# Side-chain replacements in an antibody against a DNA repair methyltransferase

The starting design was an antibody Fv of 237 residues, modelled against the methylated-DNA--[protein]-cysteine S-methyltransferase of a Syntrophomonadaceae bacterium. Every structure described here was predicted, and every change in binding was computed from those structures rather than measured.

Target sequence: MKEAFRQLELYLAGKLKRFDLPLKAEGTPFMKKVWEKLVEVPYGTTASYKDLAIASGNPKAVRAVGMANARNPIAIFIPCHRIIGTNGKLVGYGGGLELKTWLLDMEASHSLEELPGR

Starting design: VH: QVQLVQSGAEVKKPGSSVKVSCKASGGTLSKYFVSWVRQAPGQGLEWMGGILQRYRYKNYAQKFQGRVTITADESTSTAYMELSSLRSEDTAVYYCARDNREVSYPDPGGGYGMDIWGQGTTVTVSS VL: QSALTQPASVSASPGQSITISCTGTSSDVDDYEDVSWYQQHPGKAPKLLIFDDSKRASGVSHRFSGSKSGNTASLTISGLQAEDEADYYCASDFESEGRVFGTGTKVTVL

Backbone model:
């Protein structure tokens, strides 16, 4: 969709911090809940798999949350790159590993630029 | 050579709060996981929580959840730990410590260790 | 509830070797991560000896070695010297607990 590409271009340039798109992702009810909560992780921040399990309503389901994060069908729009291991340590997430680091660093570098002009 | 210098000793009343600072010189903190660790007199080491400031990630030990707030200021290379609702059993030496490796994504594997420690800050809570 | 259990004390004569165990107890399978070891002399901050189970920190004597097998990590101090008299702590990361220190071991040089 042309609007999705427009927003993605702005995001990659550091000029968009929240997507406004109708997102449809197929999966189990639990997976959809996880992706819904993933979208809530703010730009320039991160959360752990444990945090996501708690937010998704099953604090014991950390492995299942990791699987849902890995099966995210629309990366970047559902920000799975923002999920990290406990205490900031994580064994690799498949595919796009250099991209994940780049996205995290890009978001970190743009997180405070938006102080309102007065 | 990175050094961590902590703020000075404090004497506090029960029910009050304390905020301890930890400033890095000769290096940075923002890409490293930084921990706060305390030790009551005659007791072992107790991890309170930590922060990875670059990615705005914090983790608190369950025992201190709700009473501890850990923050950092990247521009001054300083981390802070604030403990509220102080009790006499909070009397301890409080340390900050930085991990020996920057956190990377994905993690290349292998463990971390806390290799740079502050000198410690004695907090005494007396009624 | 995750815990790292160490013996309360170990003693030996100068020149001998000692081994300090650090045994993880966890309700979650494979929640016990790589281990680090710390030496602490009275009134001093802890000093990192070993990380990643067996890697010596910079400047640490080769008399210190670490290993891990199953749910137990070990720190071995060979050629025990008077200056090795201190408290020793293991530490590791746990999924639900964050970072956890062991119970500590006081080493006495006889």
């Amino acid at each position: 969709m042309k609007e999705a590409f427009r927003q993605l271009e702005l995001y990659l340039a550091g000029k968009l911090k929240r997507f406004d798109l109708p997102l449809k992702a197929e999966g189990t009810p639990f997976m959809k809940k996880v992706w819904e909560k993933l979208v809530e992780v703010p730009y320039g921040t991160t959360a752990s798999y444990k945090d996501l399990a708690i937010a998704s309503g099953n604090p014991k389901a950390v492995r299942a949350v990791g699987m849902a994060n890995a099966r995210n069908p629309i990366a970047i729009f559902i920000p799975c790159h923002r999920i990290i291991g406990t205490n900031g340590k994580l064994v690799g997430y498949g595919g796009g590993l250099e991209l994940k680091t780049w996205l995290l660093d890009m978001e970190a570098s743009h997180s405070l630029e938006e102080l309102p002009g007065r | 050579q990175v050094q961590l210098v902590q703020s000075g000793a404090e004497v506090k009343k029960p029910g009050s709060s304390v905020k301890v600072s930890c400033k890095a010189s000769g290096g940075t903190l923002s890409k490293y996981f930084v921990s706060w660790v305390r030790q009551a007199p005659g007791q072992g080491l107790e991890w309170m929580g930590g922060i990875l400031q670059r990615y705005r990630y914090k983790n608190y030990a369950q025992k201190f959840q709700g009473r501890v707030t850990i923050t950092a200021d990247e521009s001054t290379s300083t981390a802070y730990m604030e403990l509220s609702s102080l009790r006499s059993e909070d009397t301890a030496v409080y340390y900050c410590a930085r991990d020996n490796r920057e956190v990377s994504y994905p993690d290349p594997g292998g463990g971390y260790g806390m290799d740079i420690w502050g000198q410690g800050t004695t907090v005494t809570v007396s009624s | 509830q995750s815990a790292l259990t160490q013996p309360a004390s170990v003693s030996a004569s100068p020149g001998q070797s000692i081994t300090i165990s650090c045994t993880g107890t966890s309700s979650d399978v494979d929640d016990y991560e790589d281990v680090s070891w710390y030496q602490q002399h009275p009134g001093k901050a802890p000093k990192l000896l070993i990380f990643d189970d067996s890697k010596r920190a910079s400047g640490v004597s080769h008399r210190f070695s670490g290993s891990k097998s199953g749910n137990t990590a070990s720190l071995t101090i060979s050629g025990l010297q008077a200056e090795d008299e201190a408290d020793y702590y293991c530490a590791s990361d746990f999924e639900s607990e964050g970072r956890v220190f062991g119970t500590g071991t006081k080493v006495t040089v006889l």

The prefixes H: and L: mark the antibody's heavy and light chains, and residues without a prefix belong to the target. Numbering is sequential along each chain and follows no antibody scheme.

The heavy chain made most of the initial contacts through its complementarity-determining regions (CDRs). CDR-H2 lay against the target loop around Thr46 and the helix carrying Leu104, Asp105 and Ala108. CDR-H3 covered another loop, running from Ile84 to Leu90. Within that loop, Asn87 touched H:Phe33 and hydrogen-bonded with H:Asn59 and L:Asp93, the last of which also formed a salt bridge with Lys89.

Each round altered the parent sequence, meaning the best design up to that point, and was judged against it.

## 1. H:tyrosine 55 to arginine

Replacing H:tyrosine 55 with arginine decreased predicted affinity. This CDR-H2 tyrosine had rested against Thr46, Leu104, Asp105 and Ala108, hydrogen-bonding to Thr46 through its backbone and to Asp105 through its hydroxyl. Arginine could in principle pair with Asp105, but a flexible, charged chain was probably a poor substitute for a ring beside leucine and alanine. The variant could not be placed reliably, so its contacts remained unknown.

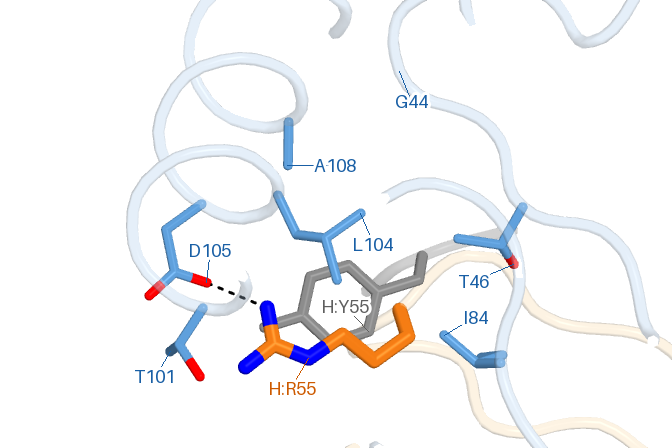
H:tyrosine 55 to arginine near Thr46, Leu104 and Asp105, with the old side chain in gray, the new one in orange and target residues in blue. Throughout, dashed lines are the polar contacts of just the one model drawn; only those that persist from model to model count as bonds in the text.

## 2. L:serine 96 to proline

Predicted affinity fell with the change of L:serine 96 to proline. The serine, in CDR-L3, had only grazed Lys50, and the variant's binding position was uncertain, so contacts did not explain the loss. Proline restricts the backbone and lacks an amide hydrogen, either of which may have disturbed the loop.

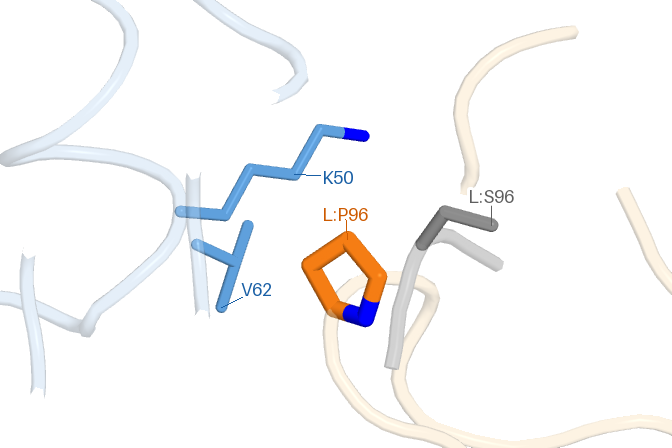
L:serine 96 to proline, shown with target Lys50 and Val62.

## 3. H:aspartate 107 to tyrosine

Changing H:aspartate 107 to tyrosine lowered predicted affinity. The aspartate, in CDR-H3, had leaned against Leu90. An aromatic ring is often a good neighbor for leucine, but here it may have been too bulky, or the loop may have depended on a short, charged residue. No dependable arrangement of the complex emerged to distinguish these possibilities.

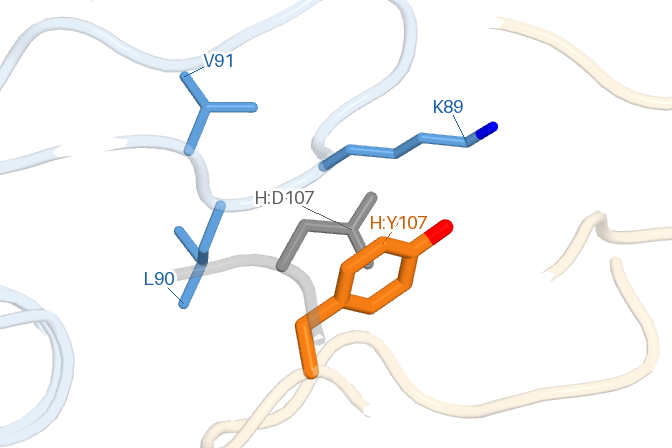
H:aspartate 107 to tyrosine beside target Lys89, Leu90 and Val91.

## 4. H:aspartate 107 to leucine

The replacement of H:aspartate 107 with leucine also decreased predicted affinity. Leucine offered Leu90 a smaller, purely nonpolar partner, yet the model could not settle on how the variant bound. Together with the tyrosine result, this suggested that aspartate contributed something beyond packing, perhaps to loop shape or through attraction to nearby Lys89.

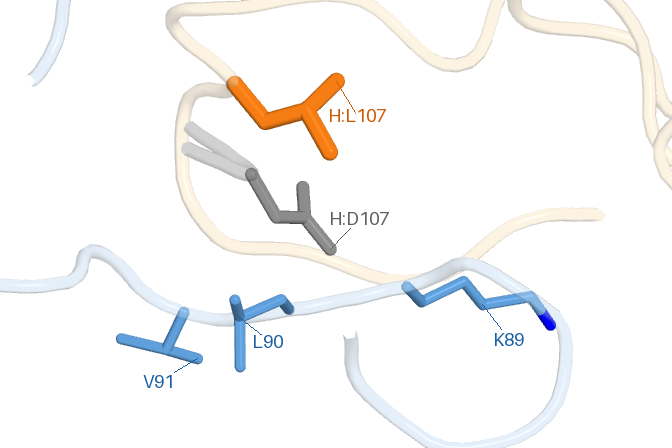
H:aspartate 107 to leucine, with the variant laid onto the parent's pose near Lys89, Leu90 and Val91.

## 5. H:tyrosine 55 to leucine

Predicted affinity went down when H:tyrosine 55 became leucine. Leucine kept nonpolar character for Leu104 and Ala108, but had neither a flat ring nor a hydroxyl for Asp105. Although its actual contacts were unresolved, the result implied that hydrophobicity alone was insufficient here.

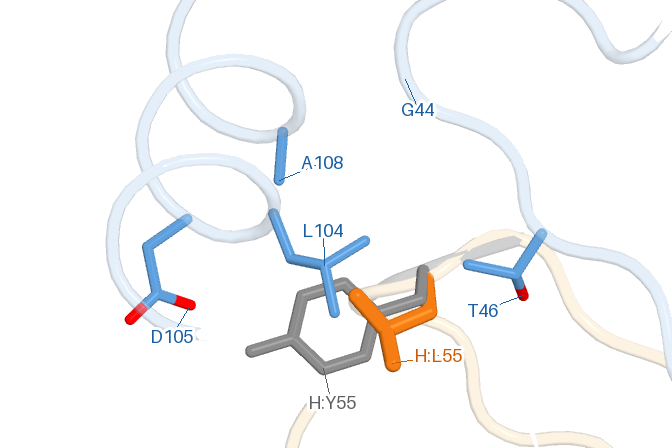
H:tyrosine 55 to leucine, superimposed on the parent's pose among Thr46, Leu104, Asp105 and Ala108.

## 6. H:tyrosine 105 to phenylalanine

Converting H:tyrosine 105 to phenylalanine reduced predicted affinity. This CDR-H3 tyrosine had touched Ile84, with its hydroxyl bonded to the backbone of Gly88 and its own backbone bonded to Thr101. Phenylalanine lacks only the hydroxyl. Keeping a bulky ring without its polar attachment may have been unfavorable, though the variant's structure was too uncertain to confirm this.

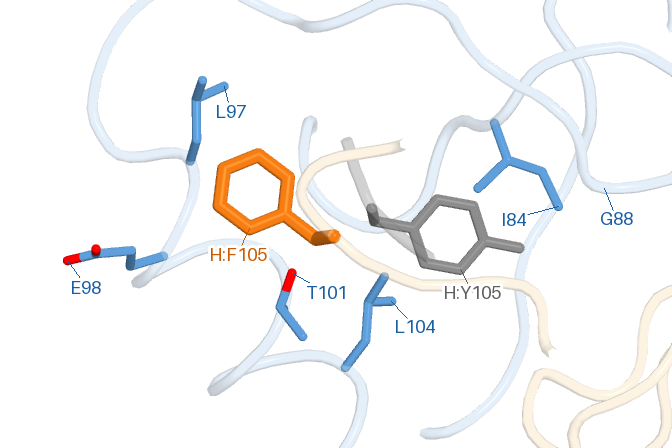
H:tyrosine 105 to phenylalanine, laid onto the parent's pose with Ile84, Gly88 and Thr101.

## 7. H:tyrosine 105 to phenylalanine and L:glycine 98 to alanine

Combining H:tyrosine 105 to phenylalanine with L:glycine 98 to alanine decreased predicted affinity. The hydroxyl that had reached Gly88 was again missing, while alanine added a methyl group at a CDR-L3 position in faint contact with Thr86 and Asn87. No trustworthy placement was obtained. Since phenylalanine had already been unfavorable alone, the alanine's contribution remained unclear.

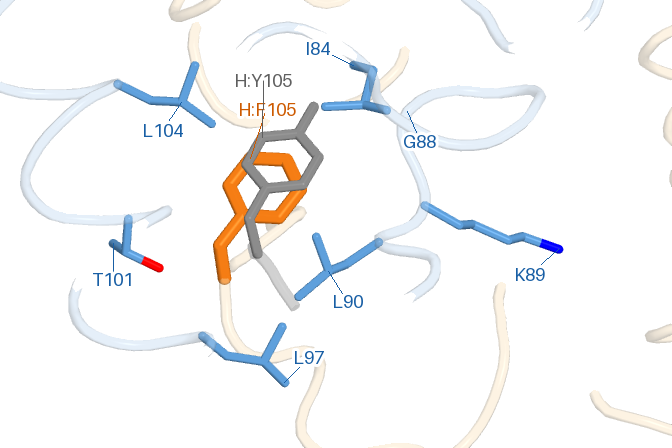
H:tyrosine 105 to phenylalanine, with target residues including Ile84, Gly88, Leu90 and Thr101.

## 8. H:tyrosine 57 to valine

A decrease in predicted affinity followed the change of H:tyrosine 57 to valine. From CDR-H2, the tyrosine had spanned Ser48, Ile84, Asn87 and Gly88 and hydrogen-bonded to the backbone of Asn87. Valine's contacts could not be established, but its short, branched side chain probably could not bridge the two target loops as the ring had.

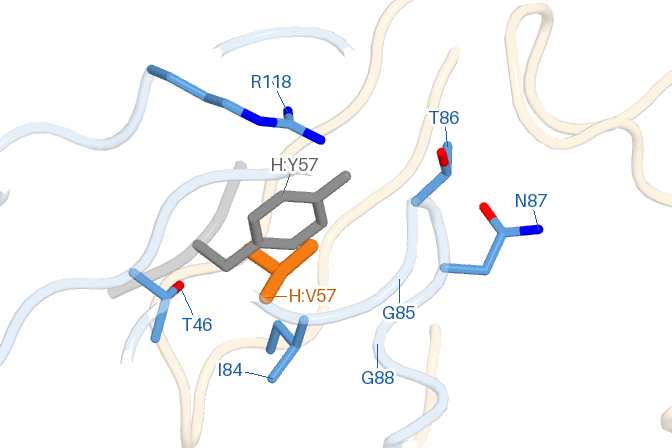
H:tyrosine 57 to valine near target Thr46, Ile84, Asn87 and Gly88.

## 9. H:tyrosine 55 to serine

Changing H:tyrosine 55 to serine weakened predicted affinity. Serine retained a hydroxyl, but held it much closer to the backbone. It probably could neither reach Asp105 in the same way nor cover Leu104 and Ala108, although the prediction left its position in doubt.

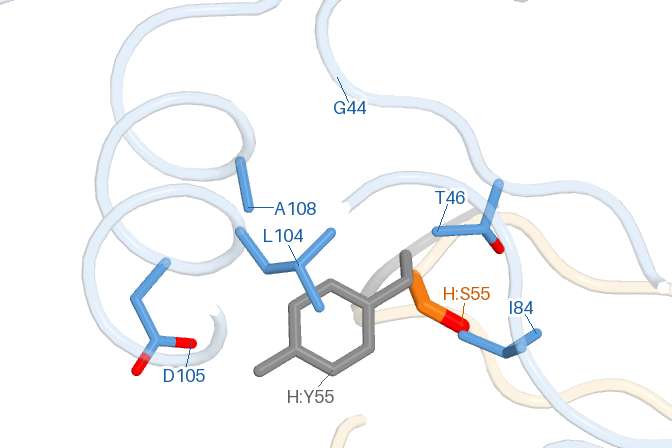
H:tyrosine 55 to serine, overlaid on the parent's pose with Thr46, Leu104, Asp105 and Ala108.

## 10. H:tyrosine 55 to aspartate

Predicted affinity declined on replacing H:tyrosine 55 with aspartate. The replacement removed the ring and, in the parent's geometry, would have put a negative charge near Asp105. Lost packing and repulsion were both plausible, with no reliable structure to check them against. The starting design was still the parent sequence.

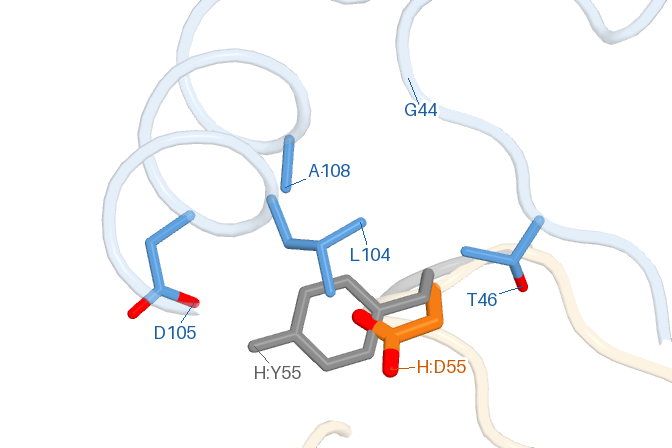
H:tyrosine 55 to aspartate, placed on the parent's pose beside Thr46, Leu104 and Asp105.

## 11. H:tyrosine 105 to threonine and H:tyrosine 112 to arginine

Together, H:tyrosine 105 to threonine and H:tyrosine 112 to arginine greatly increased predicted affinity, and both entered the parent sequence. H:Thr105 gave up the tyrosine's contacts with Ile84, Gly88 and Thr101 and found no consistent target partner. Elsewhere in CDR-H3, H:Tyr112 had lain against Lys89, whereas H:Arg112 hydrogen-bonded to the backbone of Asn87. L:Asp34 gained a salt bridge with Lys89, and H:Tyr57 lost contact with Gly88.

Arginine's long side chain is well suited to donating hydrogen bonds to backbone carbonyls. Removing two large rings may also have let CDR-H3 settle differently and freed Lys89 to meet the light chain. Neither replacement was tested alone, so the gain belonged to the pair.

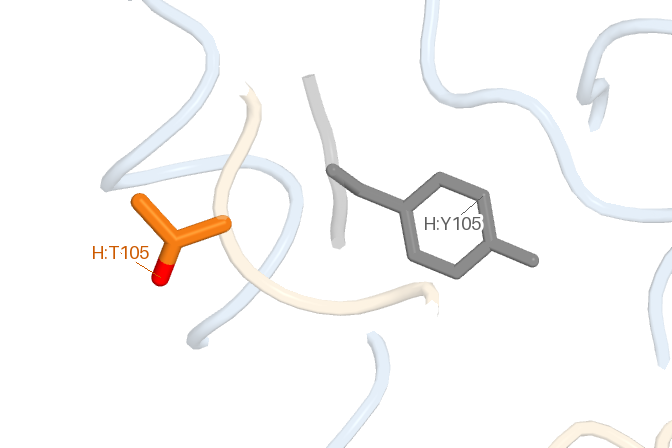
H:tyrosine 105 to threonine, with the old binder laid onto the new pose and no target residue close enough to be drawn.

## 12. H:tyrosine 55 to arginine

In the new parent sequence, changing H:tyrosine 55 to arginine sharply decreased predicted affinity. The tyrosine had kept its hydrogen bonds to Thr46 and Asp105 and its packing against those residues and Leu104. As in round 1, the arginine variant lacked a well-defined binding position. The changes in CDR-H3 had apparently not relieved the dependence on this ring.

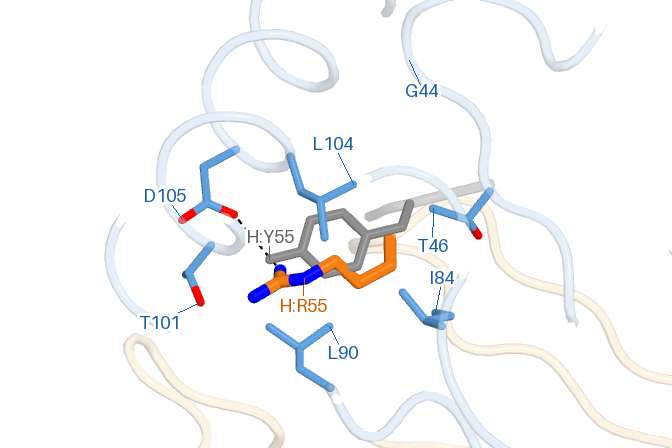
H:tyrosine 55 to arginine among target residues including Thr46, Thr101, Leu104 and Asp105.

## 13. H:arginine 54 to tryptophan

Predicted affinity increased with H:arginine 54 to tryptophan, and the replacement was carried forward. In the parent, this CDR-H2 arginine had formed a salt bridge with Asp105 and touched Ala108. Tryptophan hydrogen-bonded to Asp105 and spread across Ala108, Ser109 and Leu112.

The indole ring offers both an NH donor and a broad nonpolar face, so wider coverage of the helical surface probably outweighed the lost charge pair. The light chain may have contributed too, as L:Val29 gained contact with Val62 and L:Glu95 gained a hydrogen bond to the backbone of Tyr49.

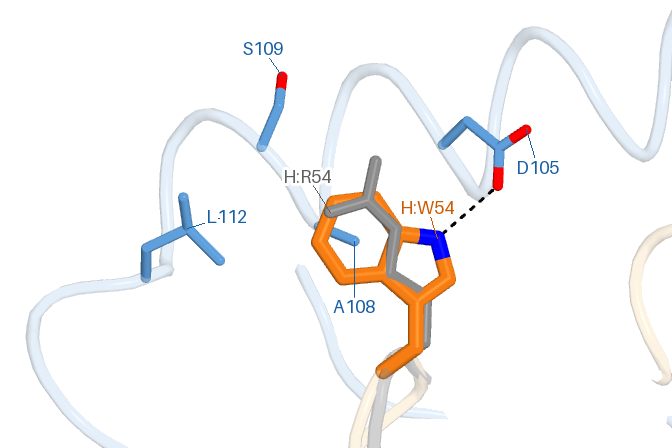
H:arginine 54 to tryptophan beside target Asp105, Ala108, Ser109 and Leu112.

## 14. H:tyrosine 57 to phenylalanine

Changing H:tyrosine 57 to phenylalanine raised predicted affinity, and the replacement was kept. In this parent, the tyrosine had touched Ile84, Asn87 and Gly88 and bonded to the Asn87 backbone. Phenylalanine let go of Asn87, retained Ile84 and Gly88, and added Thr46, Ala47, Ser48 and Thr86. L:Glu95 also came to rest against Thr86.

Without a hydroxyl to accommodate, the ring may have fitted more closely between the two loops. Read alongside valine, which was tried in an earlier parent, this suggested that the ring mattered more than the hydrogen bond.

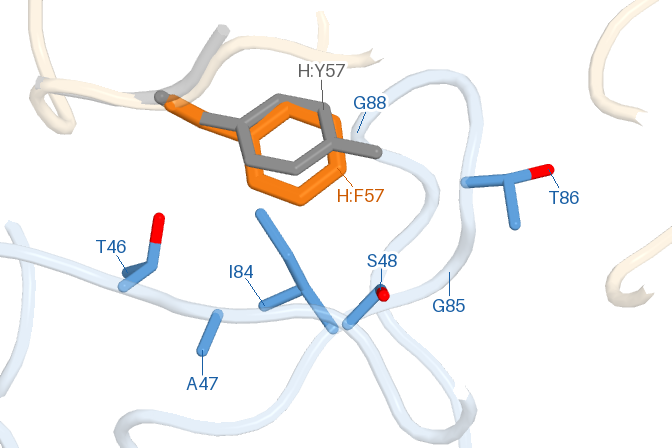
H:tyrosine 57 to phenylalanine with target Thr46, Ala47, Ser48, Ile84, Thr86 and Gly88.

## The resulting design

The best design came from round 14 and had far higher predicted affinity than the start. It carried H:arginine 54 to tryptophan, H:tyrosine 57 to phenylalanine, H:tyrosine 105 to threonine and H:tyrosine 112 to arginine.

Final design: VH: QVQLVQSGAEVKKPGSSVKVSCKASGGTLSKYFVSWVRQAPGQGLEWMGGILQWYRFKNYAQKFQGRVTITADESTSTAYMELSSLRSEDTAVYYCARDNREVSTPDPGGGRGMDIWGQGTTVTVSS VL: QSALTQPASVSASPGQSITISCTGTSSDVDDYEDVSWYQQHPGKAPKLLIFDDSKRASGVSHRFSGSKSGNTASLTISGLQAEDEADYYCASDFESEGRVFGTGTKVTVL

Its interface was predicted with confidence and included new contacts from unchanged residues. H:Pro108 lay against Leu90 and Leu97, while salt bridges joined H:Arg56 to Glu114 and L:Asp31 to Arg63.

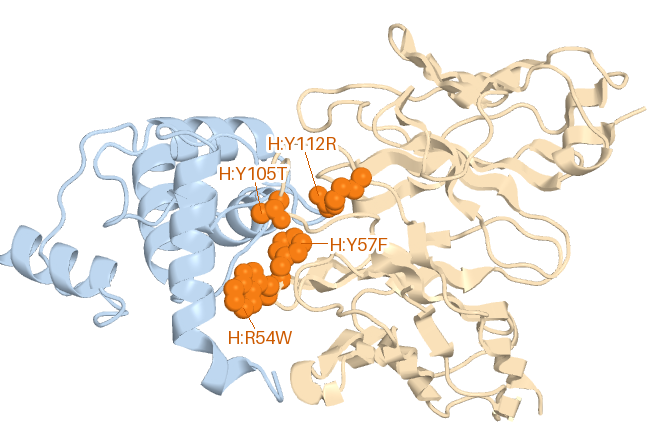
The whole final complex, with the target in pale blue, the binder in pale orange and side chains that differ from the start as orange spheres.

## What this target wanted from a binder

The predictions favored an aromatic CDR-H2, with each ring matched to its surroundings. H:Trp54 covered the helical surface and bonded to Asp105, H:Tyr55 linked Thr46 with Leu104 and Asp105, and H:Phe57 packed between the loops carrying Thr46 and Ile84. Around Asn87 and Lys89, they favored polar partners: H:Arg112, introduced together with the small H:Thr105, and the acidic L:Asp34 and L:Asp93.

The predictions argued against charged, small or aliphatic substitutes for H:Tyr55. In the starting design, they also disfavored valine for H:Tyr57, leucine or tyrosine for H:Asp107, and proline for L:Ser96. Removing a tyrosine hydroxyl lowered predicted affinity at H:Tyr105, and was favored only at H:Tyr57, where the remaining ring found broader packing.